# Antibody Fv contacts with a Streptomyces dehydratase

The target was a putative pterin-4-alpha-carbinolamine dehydratase from Streptomyces: MPAAPLSQQEIEDHLGELPGWSLEGDRITCTYRLHSHFAALGLTAHVAAIQDELNHHSDLTLGYNTVSLSVNTHDAGGVVTENDLRLAARVTAIADGHGVR

The starting binder was an antibody Fv: VH: EVQLVQSGAEVKKPGSSVKVSCKASGGTFSKSVFSWVRQAPGQGLEWMGGIRLIDGTTNYAQKFQGRVTITADESTSTAYMELSSLRSEDTAVYYCARVLIFSSSDNSYSWGQGTLVTVSS VL: NFMLTQPHSVSESPGKTVTISCTRSSGSISRKSIYWYQQRPGSAPTTVIYRGSNRPSGVPDRFSGSIDSSSNSASLTISGLKTEDEADYYCQSSLLIEAIMVFGGGTKLTVL

Structure prediction before any mutation:
Amino acid sequence: MPAAPLSQQEIEDHLGELPGWSLEGDRITCTYRLHSHFAALGLTAHVAAIQDELNHHSDLTLGYNTVSLSVNTHDAGGVVTENDLRLAARVTAIADGHGVR
Amino acid sequence: EVQLVQSGAEVKKPGSSVKVSCKASGGTFSKSVFSWVRQAPGQGLEWMGGIRLIDGTTNYAQKFQGRVTITADESTSTAYMELSSLRSEDTAVYYCARVLIFSSSDNSYSWGQGTLVTVSS
Amino acid sequence: NFMLTQPHSVSESPGKTVTISCTRSSGSISRKSIYWYQQRPGSAPTTVIYRGSNRPSGVPDRFSGSIDSSSNSASLTISGLKTEDEADYYCQSSLLIEAIMVFGGGTKLTVL
Repeated sequence: MPAAPLSQQEIEDHLGELPGWSLEGDRITCTYRLHSHFAALGLTAHVAAIQDELNHHSDLTLGYNTVSLSVNTHDAGGVVTENDLRLAARVTAIADGHGVR
Repeated sequence: EVQLVQSGAEVKKPGSSVKVSCKASGGTFSKSVFSWVRQAPGQGLEWMGGIRLIDGTTNYAQKFQGRVTITADESTSTAYMELSSLRSEDTAVYYCARVLIFSSSDNSYSWGQGTLVTVSS
Repeated sequence: NFMLTQPHSVSESPGKTVTISCTRSSGSISRKSIYWYQQRPGSAPTTVIYRGSNRPSGVPDRFSGSIDSSSNSASLTISGLKTEDEADYYCQSSLLIEAIMVFGGGTKLTVL
């Protein structure tokens, strides 16, 4: 069942609770910096597991010392929904344990 | 305006359960996030758990995991908190609090009047 | 999984300014998640600051909220202190997408 699109105000209200996440066009994004490539790989793997659990997947990019996420909901017409915010909340909850800066 | 009215005070024996109700008026009930917060005599506010009605997401504080159940009934616009295996240290005032998601008003948090639960033998 | 730490008590004279701190133990503090409540004896809490720095209608402008990213803390500042400000004050952080609240331990403000 596709989630309904959210207004910009609704998105920003939830993002205010999620440090580092921002609205960029029709997607929400975040980039984490870590102390090593191996630490970034660890966070990437954990995020991937969360995405499979939620059955909701971002454009997830492992850089040298970074992990970047960019996500919206294709089934809702390529806009941000609560599913995107829930993914962001789950990732935010585990990011500190991986040593994000 | 949003109002939350809680059920009356209760006296309970150790080992029993209590179920406190919180009837909401005003606002769209299905957009509610309810939290249950208790306060023992002379103590601070202690979050017990919450429920997000739009999708049923429910989370409990670790201290209460396994003893607390939070539910809601849309047909009566009422949230419930049930605490089992009561002990004397569960004597407290129990508050419900509600916020409406996707609201633009300054009344995003409302508090019930509190329900005193006394656990004594 | 974080805690909010407040001083147990603060005291100050009428007319003066008091600041109550609220330090987040892990993860970056977010202004838009921070609320402050006043609770007088025998009463339910009432909101004095929401979303970091906003005042509900009826709350005097001598109440203010702020964030300090370097100490990872929020602060409630009450200027022109009045005897009616004597109360317990709680900071609280919300994550509404998950129906989670985290409360600080509370601070007893005494106005002498």

The site was largely helical and rich in acidic residues. One stretch ran from L6 to G20 and included E10, D13, H14, G16 and E17, with L18 and P19 in the loop that followed. A second supplied the helical residues E82, L85, R86, A89 and D96.

Binder residues carry HC or LC for the heavy or light chain, and target residues have no prefix. Numbering is sequential along each chain and follows no antibody scheme. All structures and outcomes here were computed rather than measured, so real binding may differ.

## CDR-H2 and CDR-L1, near E82 and G16

The first mutant, HC D55S, scored far above the starting design. The starting Fv could not be placed reliably on the target, so there were no earlier contacts to compare. In the mutant, the CDR-H2 serine just grazed E82. An aspartate there would bring one carboxylate near another, so relief of charge repulsion was a plausible reason for the gain. This mutant became the incumbent, the best design so far and the parent of subsequent mutants until displaced.

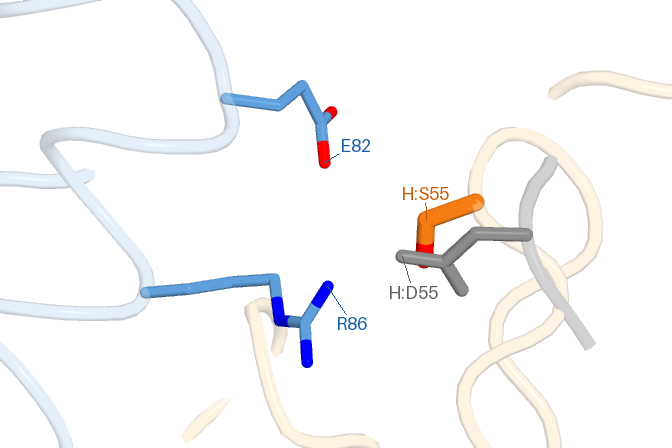
HC D55S near E82 and R86, with the old side chain in gray, the new one in orange and target residues in blue. Only one of the repeated predictions is pictured each time, with dashes for its possible hydrogen bonds; the text counts only contacts that most of the models share.

With LC S30W in CDR-L1, predicted affinity fell, and the serine was retained. Tryptophan kept the hydrogen bond that serine had made to the G16 backbone and added packing against G16 and E17. Nearby, however, the LC G27 backbone lost its hydrogen bond to D96. Accommodating the indole may have shifted the loop at a cost the extra packing did not repay.

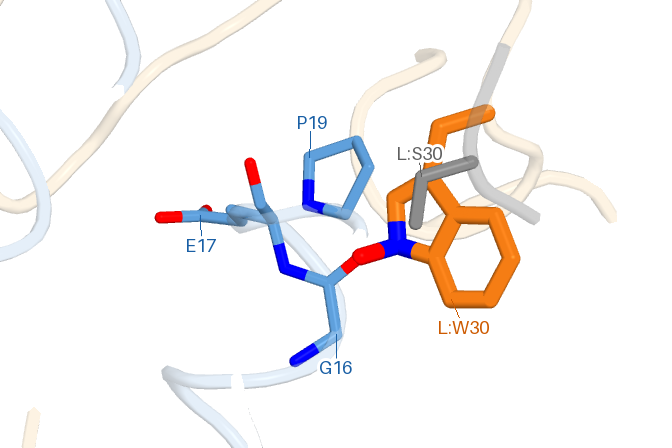
LC S30W with target residues G16, E17 and P19.

## CDR-H3 and the helix around D13

The double mutant HC F102G/N107K strengthened the modelled interaction and took over as incumbent. HC F102 had rested against L6, E10 and H14, whereas the glycine made a backbone hydrogen bond to D13. HC N107 had lacked a consistent partner, but the lysine lay against D13 and formed a salt bridge with it.

Elsewhere, HC K31 gained a salt bridge to E10 and HC R52 settled against H14 and E82, while the LC G27 bond to D96 disappeared. A positive charge and an accessible backbone probably suited this acidic helix, although neither mutation was tested alone and the credit cannot be divided.

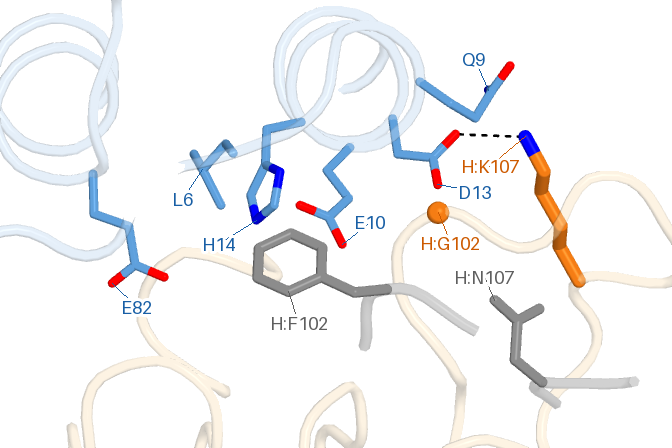
HC F102G/N107K with L6, Q9, E10, D13, H14 and E82 of the target.

## CDR-L1 and CDR-L2, from D13 to P19

LC S33D scored below the incumbent and was dropped. Both serine and aspartate packed against E17, so the mutation placed a negative charge beside a glutamate, a likely source of the penalty. HC R52 also lost its packing against E82.

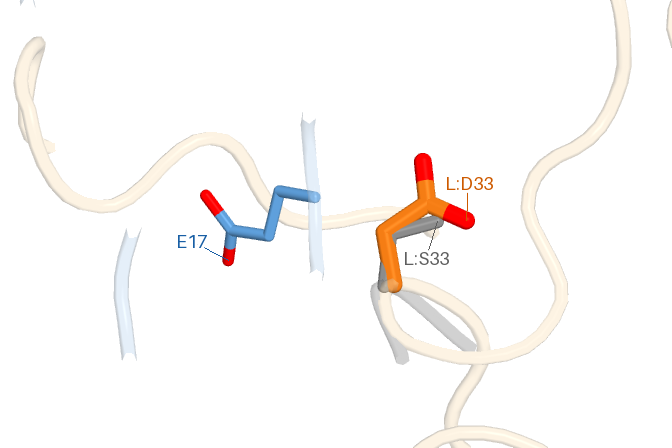
LC S33D beside target residue E17.

The modelled interaction got weaker with LC S30N. In the incumbent, the serine hydrogen-bonded to the G16 backbone and touched E17 and P19. Asparagine bonded to the backbones of both G16 and E17, but retained packing only with P19. LC R51 gained a salt bridge to E17, while LC S33 lost its packing there and the LC I97 backbone lost a hydrogen bond to R86. The added polar contacts apparently did not make up for the losses.

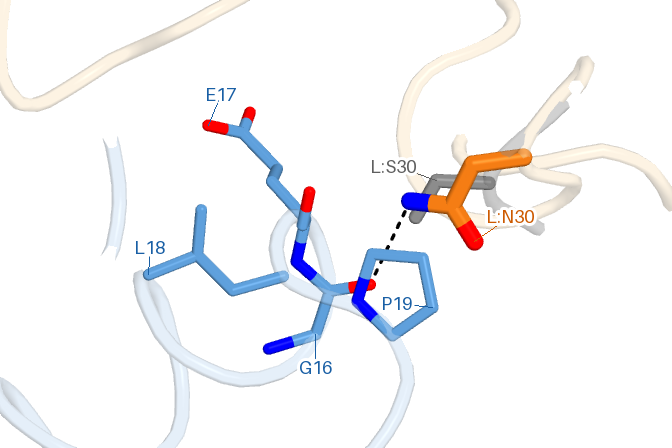
LC S30N alongside the target segment from G16 to P19.

LC S28F left predicted affinity about where it was. The serine had hydrogen-bonded to D96 through both backbone and side chain, whereas phenylalanine lay against P19, V100 and R101. LC G27 regained its bond to D96, and LC R51 replaced HC K107 as the salt-bridge partner of D13. Meanwhile, E82 lost its packing with HC R52 and a hydrogen bond from HC S55. Gains and losses seemed to cancel, and the incumbent stayed.

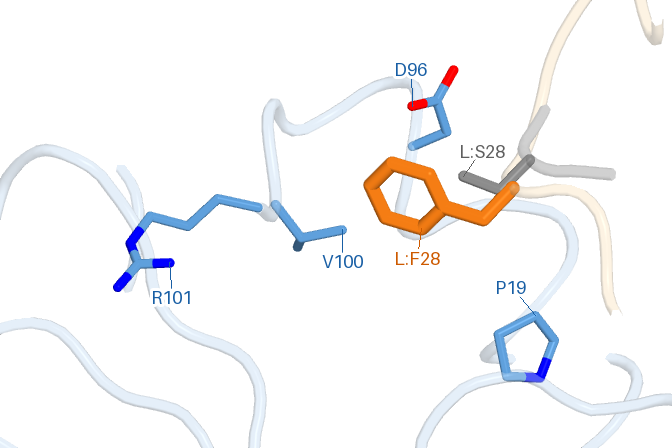
LC S28F with target residues P19, D96, V100 and R101.

In CDR-L2, LC R51K scored about level with the incumbent and was not adopted. Arginine had donated a hydrogen bond to the D13 backbone, and lysine formed a salt bridge with the D13 side chain instead. HC K107 lost its own bridge to that aspartate, suggesting that one lysine had simply substituted for another. The backbone bond from LC I97 to R86 was also lost.

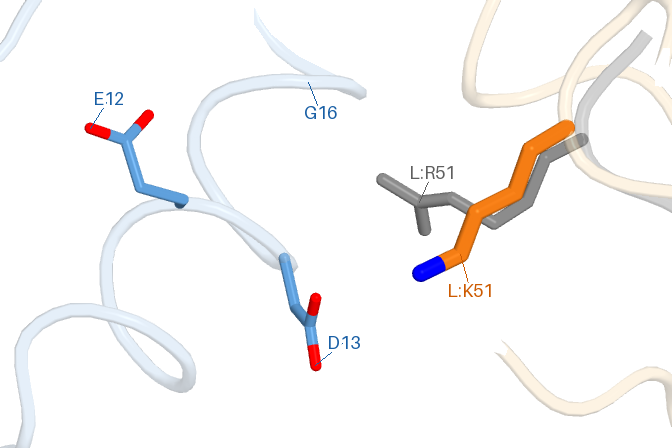
LC R51K near E12, D13 and G16 of the target.

LC S30H made no appreciable difference to the modelled interaction, so serine remained. Histidine kept the P19 contact but gave up the G16 hydrogen bond and the E17 packing. Packing also lapsed between LC S33 and E17 and between HC R52 and E82. The contacts did not explain why these losses cost so little.

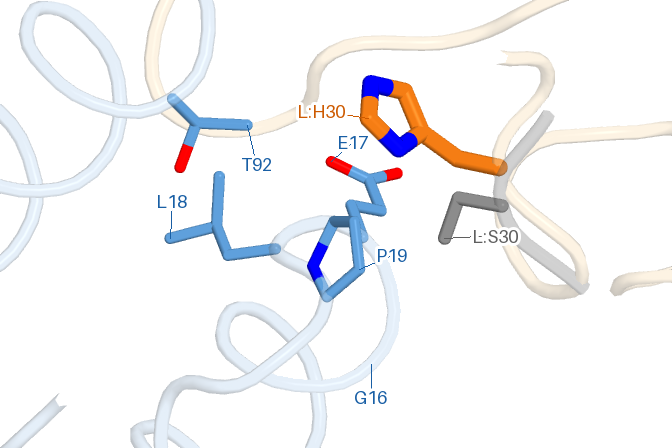
LC S30H with target residues G16, E17, L18, P19 and T92.

## CDR-L3 and CDR-H2, from E82 to A89

Predicted affinity fell sharply with LC L95Y. The CDR-L3 leucine had packed against A89, and tyrosine preserved that contact while adding a hydrogen bond to the A89 backbone. The losses appeared at E82, which no longer packed with HC R52 or LC I97 and no longer hydrogen-bonded to HC S55. The longer aromatic side chain may have levered the neighbouring loops away from that part of the helix.

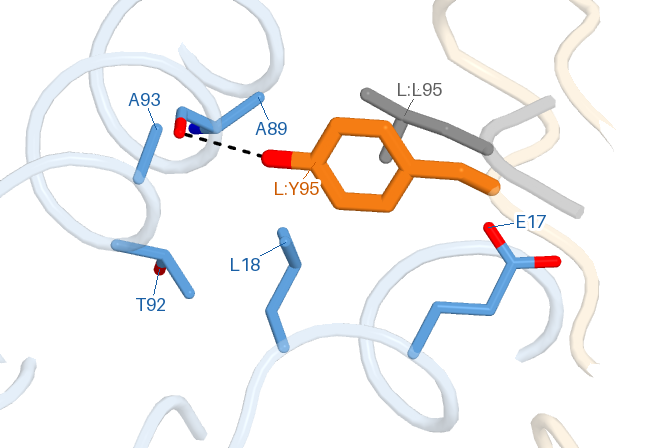
LC L95Y among target residues E17, L18, A89, T92 and A93.

LC I97Y scored far below the incumbent. The isoleucine had spanned both stretches of the site, nestling against H14, E82, L85 and R86 while its backbone hydrogen-bonded to R86. With tyrosine, the Fv had no dependable predicted placement, so its contacts could not be read. A bulky phenol probably fitted poorly into the space that held isoleucine. Neither tyrosine mutation was carried forward.

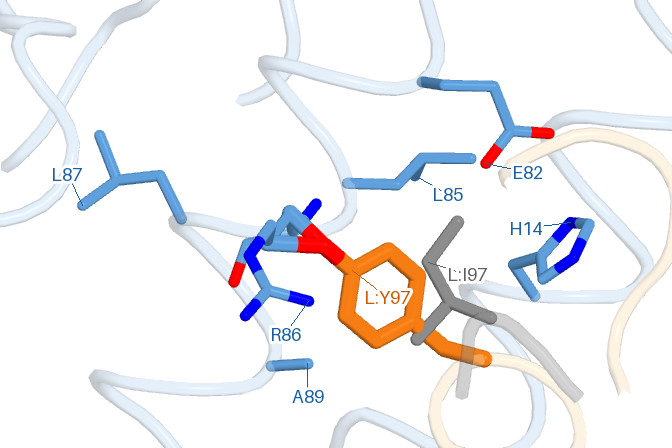
LC I97Y with H14, E82, L85, R86, L87 and A89 of the target.

Combining a reversion with a CDR-L3 mutation, HC S55D/LC L95I weakened the modelled interaction and was set aside. HC S55 had hydrogen-bonded to E82, and the restored aspartate sat close to that like charge, although it also formed a salt bridge with R86. LC I95 lost the leucine's packing against A89 and only brushed E17, while HC R52 stopped packing against H14 and E82. The result agreed with the repulsion inferred from HC D55S, but either mutation could have contributed.

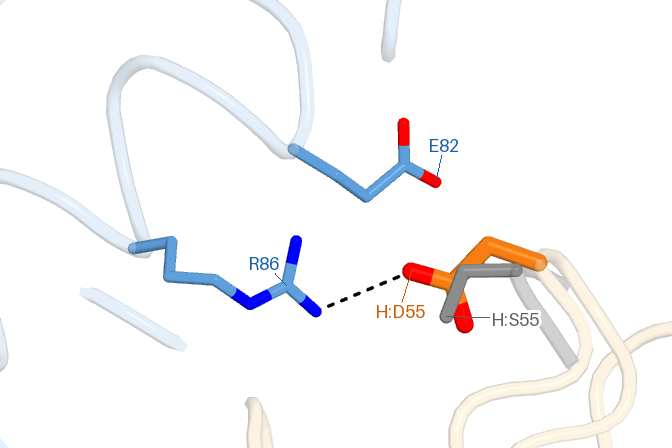
HC S55D beside target residues E82 and R86.

## The light-chain loops across the site

With LC S30A, predicted affinity rose, and this mutant became the incumbent. Alanine kept the packing against E17 and P19 but gave up the serine's hydrogen bond to G16. In its place, LC K32 formed a backbone-to-backbone hydrogen bond with G16, and LC S28 came to rest against P19. The gain came despite the loss of HC R52 packing at E82 and of the LC I97 backbone bond to R86.

A small methyl group may have let CDR-L1 seat its main chain better against the target. Serine, asparagine and tryptophan all bonded to G16 themselves, so that bond was evidently dispensable. Size was unlikely to be the whole explanation, since histidine had matched serine.

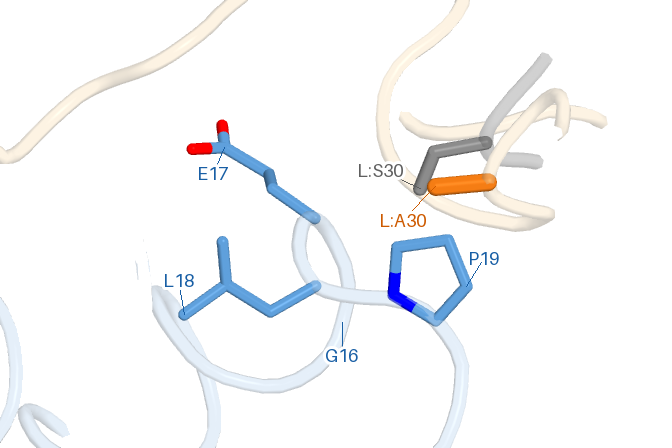
LC S30A next to G16, E17, L18 and P19 of the target.

LC I100Y scored about the same as the new incumbent and was not kept. Neither isoleucine nor tyrosine made a persistent contact with the target, which probably explained why this CDR-L3 position accepted a ring that LC positions 95 and 97 had not.

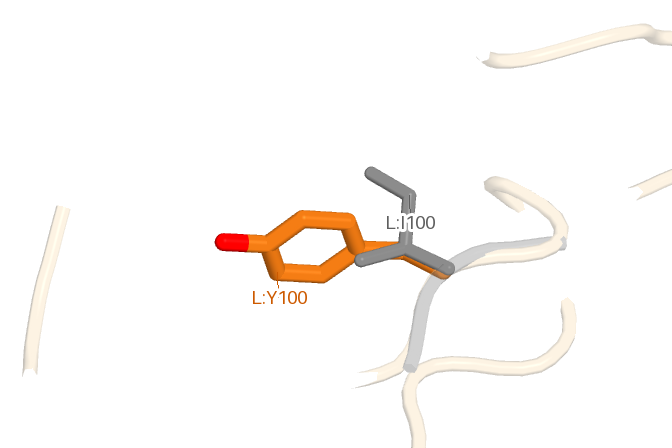
LC I100Y, with no target residue near enough to be drawn.

For LC S28R, the modelled interaction was essentially unchanged, and the incumbent stood. Arginine packed against P19 as serine had, and its backbone added a hydrogen bond to D96. The new charge found no salt-bridge partner. Together with the phenylalanine result, this suggested a position tolerant of quite different side chains.

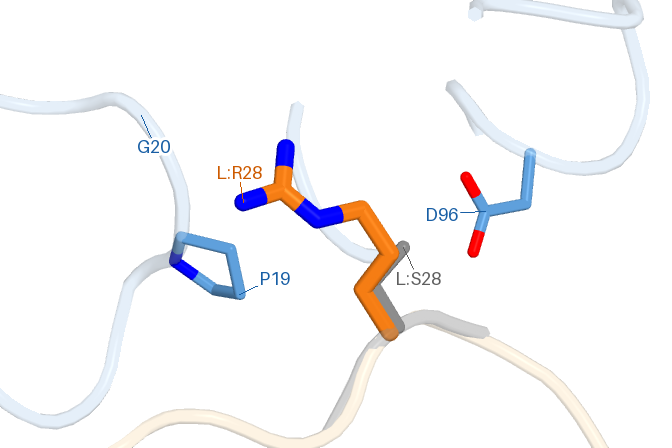
LC S28R with target residues P19, G20 and D96.

LC I97F lowered predicted affinity, so isoleucine stayed. Phenylalanine still lay against H14, L85 and R86 but lost the contact with E82. The penalty was milder than that of tyrosine, though on a different incumbent. With both rings scoring below isoleucine, the space between the helices appeared to favor a compact, branched aliphatic shape.

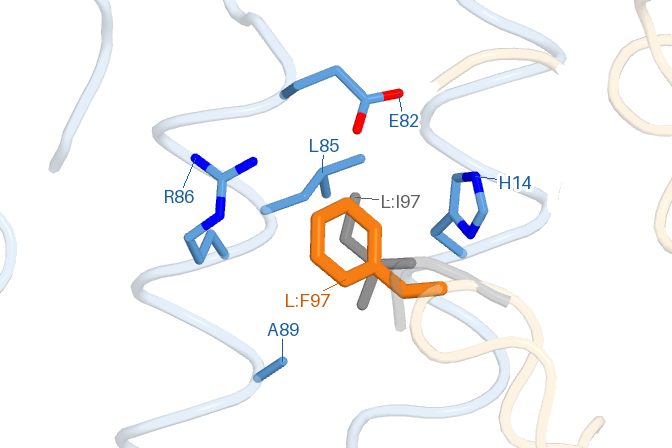
LC I97F among H14, E82, L85, R86 and A89 of the target.

## Both chains, around H14 and E17

The triple mutant HC R52L/LC S28R/LC L96S scored above the incumbent and replaced it. HC R52 had hydrogen-bonded to and packed against H14, and had formed a salt bridge with E82, whereas the leucine made no lasting target contact. LC R28 preserved the packing against P19. At LC position 96, serine kept the backbone hydrogen bond to E17 and exchanged the leucine's packing for a side-chain hydrogen bond to the same glutamate.

Elsewhere, the HC K31 salt bridge to E10, the LC S94 hydrogen bond to E17 and the LC I97 packing against R86 all disappeared. A hydroxyl may have suited the E17 carboxylate better than a hydrocarbon did, but the contacts did not readily explain a gain amid so many losses. LC S28R had been neutral alone, and the other two mutations were never isolated, so the improvement belonged to the combination.

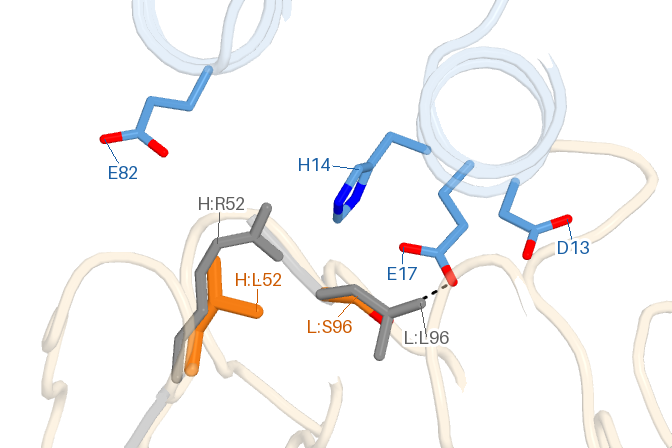
LC L96S and HC R52L with target residues D13, H14, E17 and E82.

## The whole interface

That triple mutant was the best design overall and scored far above the start. It carried HC R52L/D55S/F102G/N107K and LC S28R/S30A/L96S.

Its sequence was: VH: EVQLVQSGAEVKKPGSSVKVSCKASGGTFSKSVFSWVRQAPGQGLEWMGGILLISGTTNYAQKFQGRVTITADESTSTAYMELSSLRSEDTAVYYCARVLIGSSSDKSYSWGQGTLVTVSS VL: NFMLTQPHSVSESPGKTVTISCTRSSGRIARKSIYWYQQRPGSAPTTVIYRGSNRPSGVPDRFSGSIDSSSNSASLTISGLKTEDEADYYCQSSLSIEAIMVFGGGTKLTVL

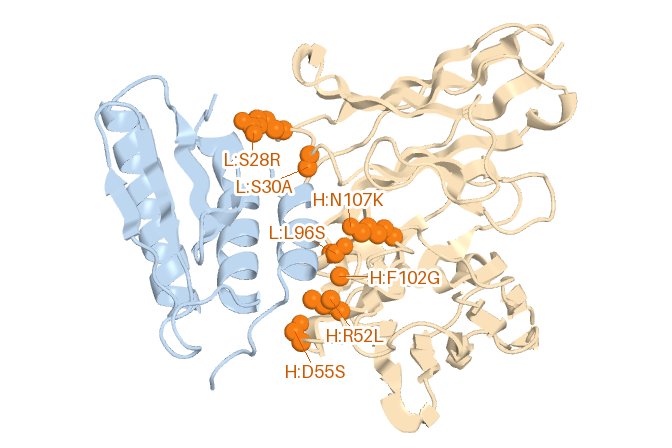
The final complex, with the target in pale blue, the binder in pale orange and side chains that differ from the start as orange spheres.

The predictions favored a binder with aliphatic side chains at the centre of the site: LC I97 against H14, E82 and L85, and LC L95 against L18 and A89. HC I101 added packing against E10 and H14, though it was never varied. Along G16 to P19, they favored a small nonpolar residue at LC position 30, with the LC K32 backbone supplying the hydrogen bond to G16.

Around that centre, the favored design met the target's acids with positive charges and hydrogen-bond donors. HC K107 and the HC G102 backbone engaged D13, while LC R51 and LC S96 engaged E17. The basic R86 was met by a salt bridge from LC E98 and a hydrogen bond from HC T57, neither tested by mutation. LC positions 28 and 100 tolerated the substitutions tried.

The predictions disfavored aromatic rings in place of LC L95 or LC I97, and tryptophan or asparagine at LC position 30, even where these added local contacts. They also disfavored placing a carboxylate beside E82 or E17, preferring a small neutral serine at both HC position 55 and LC position 33.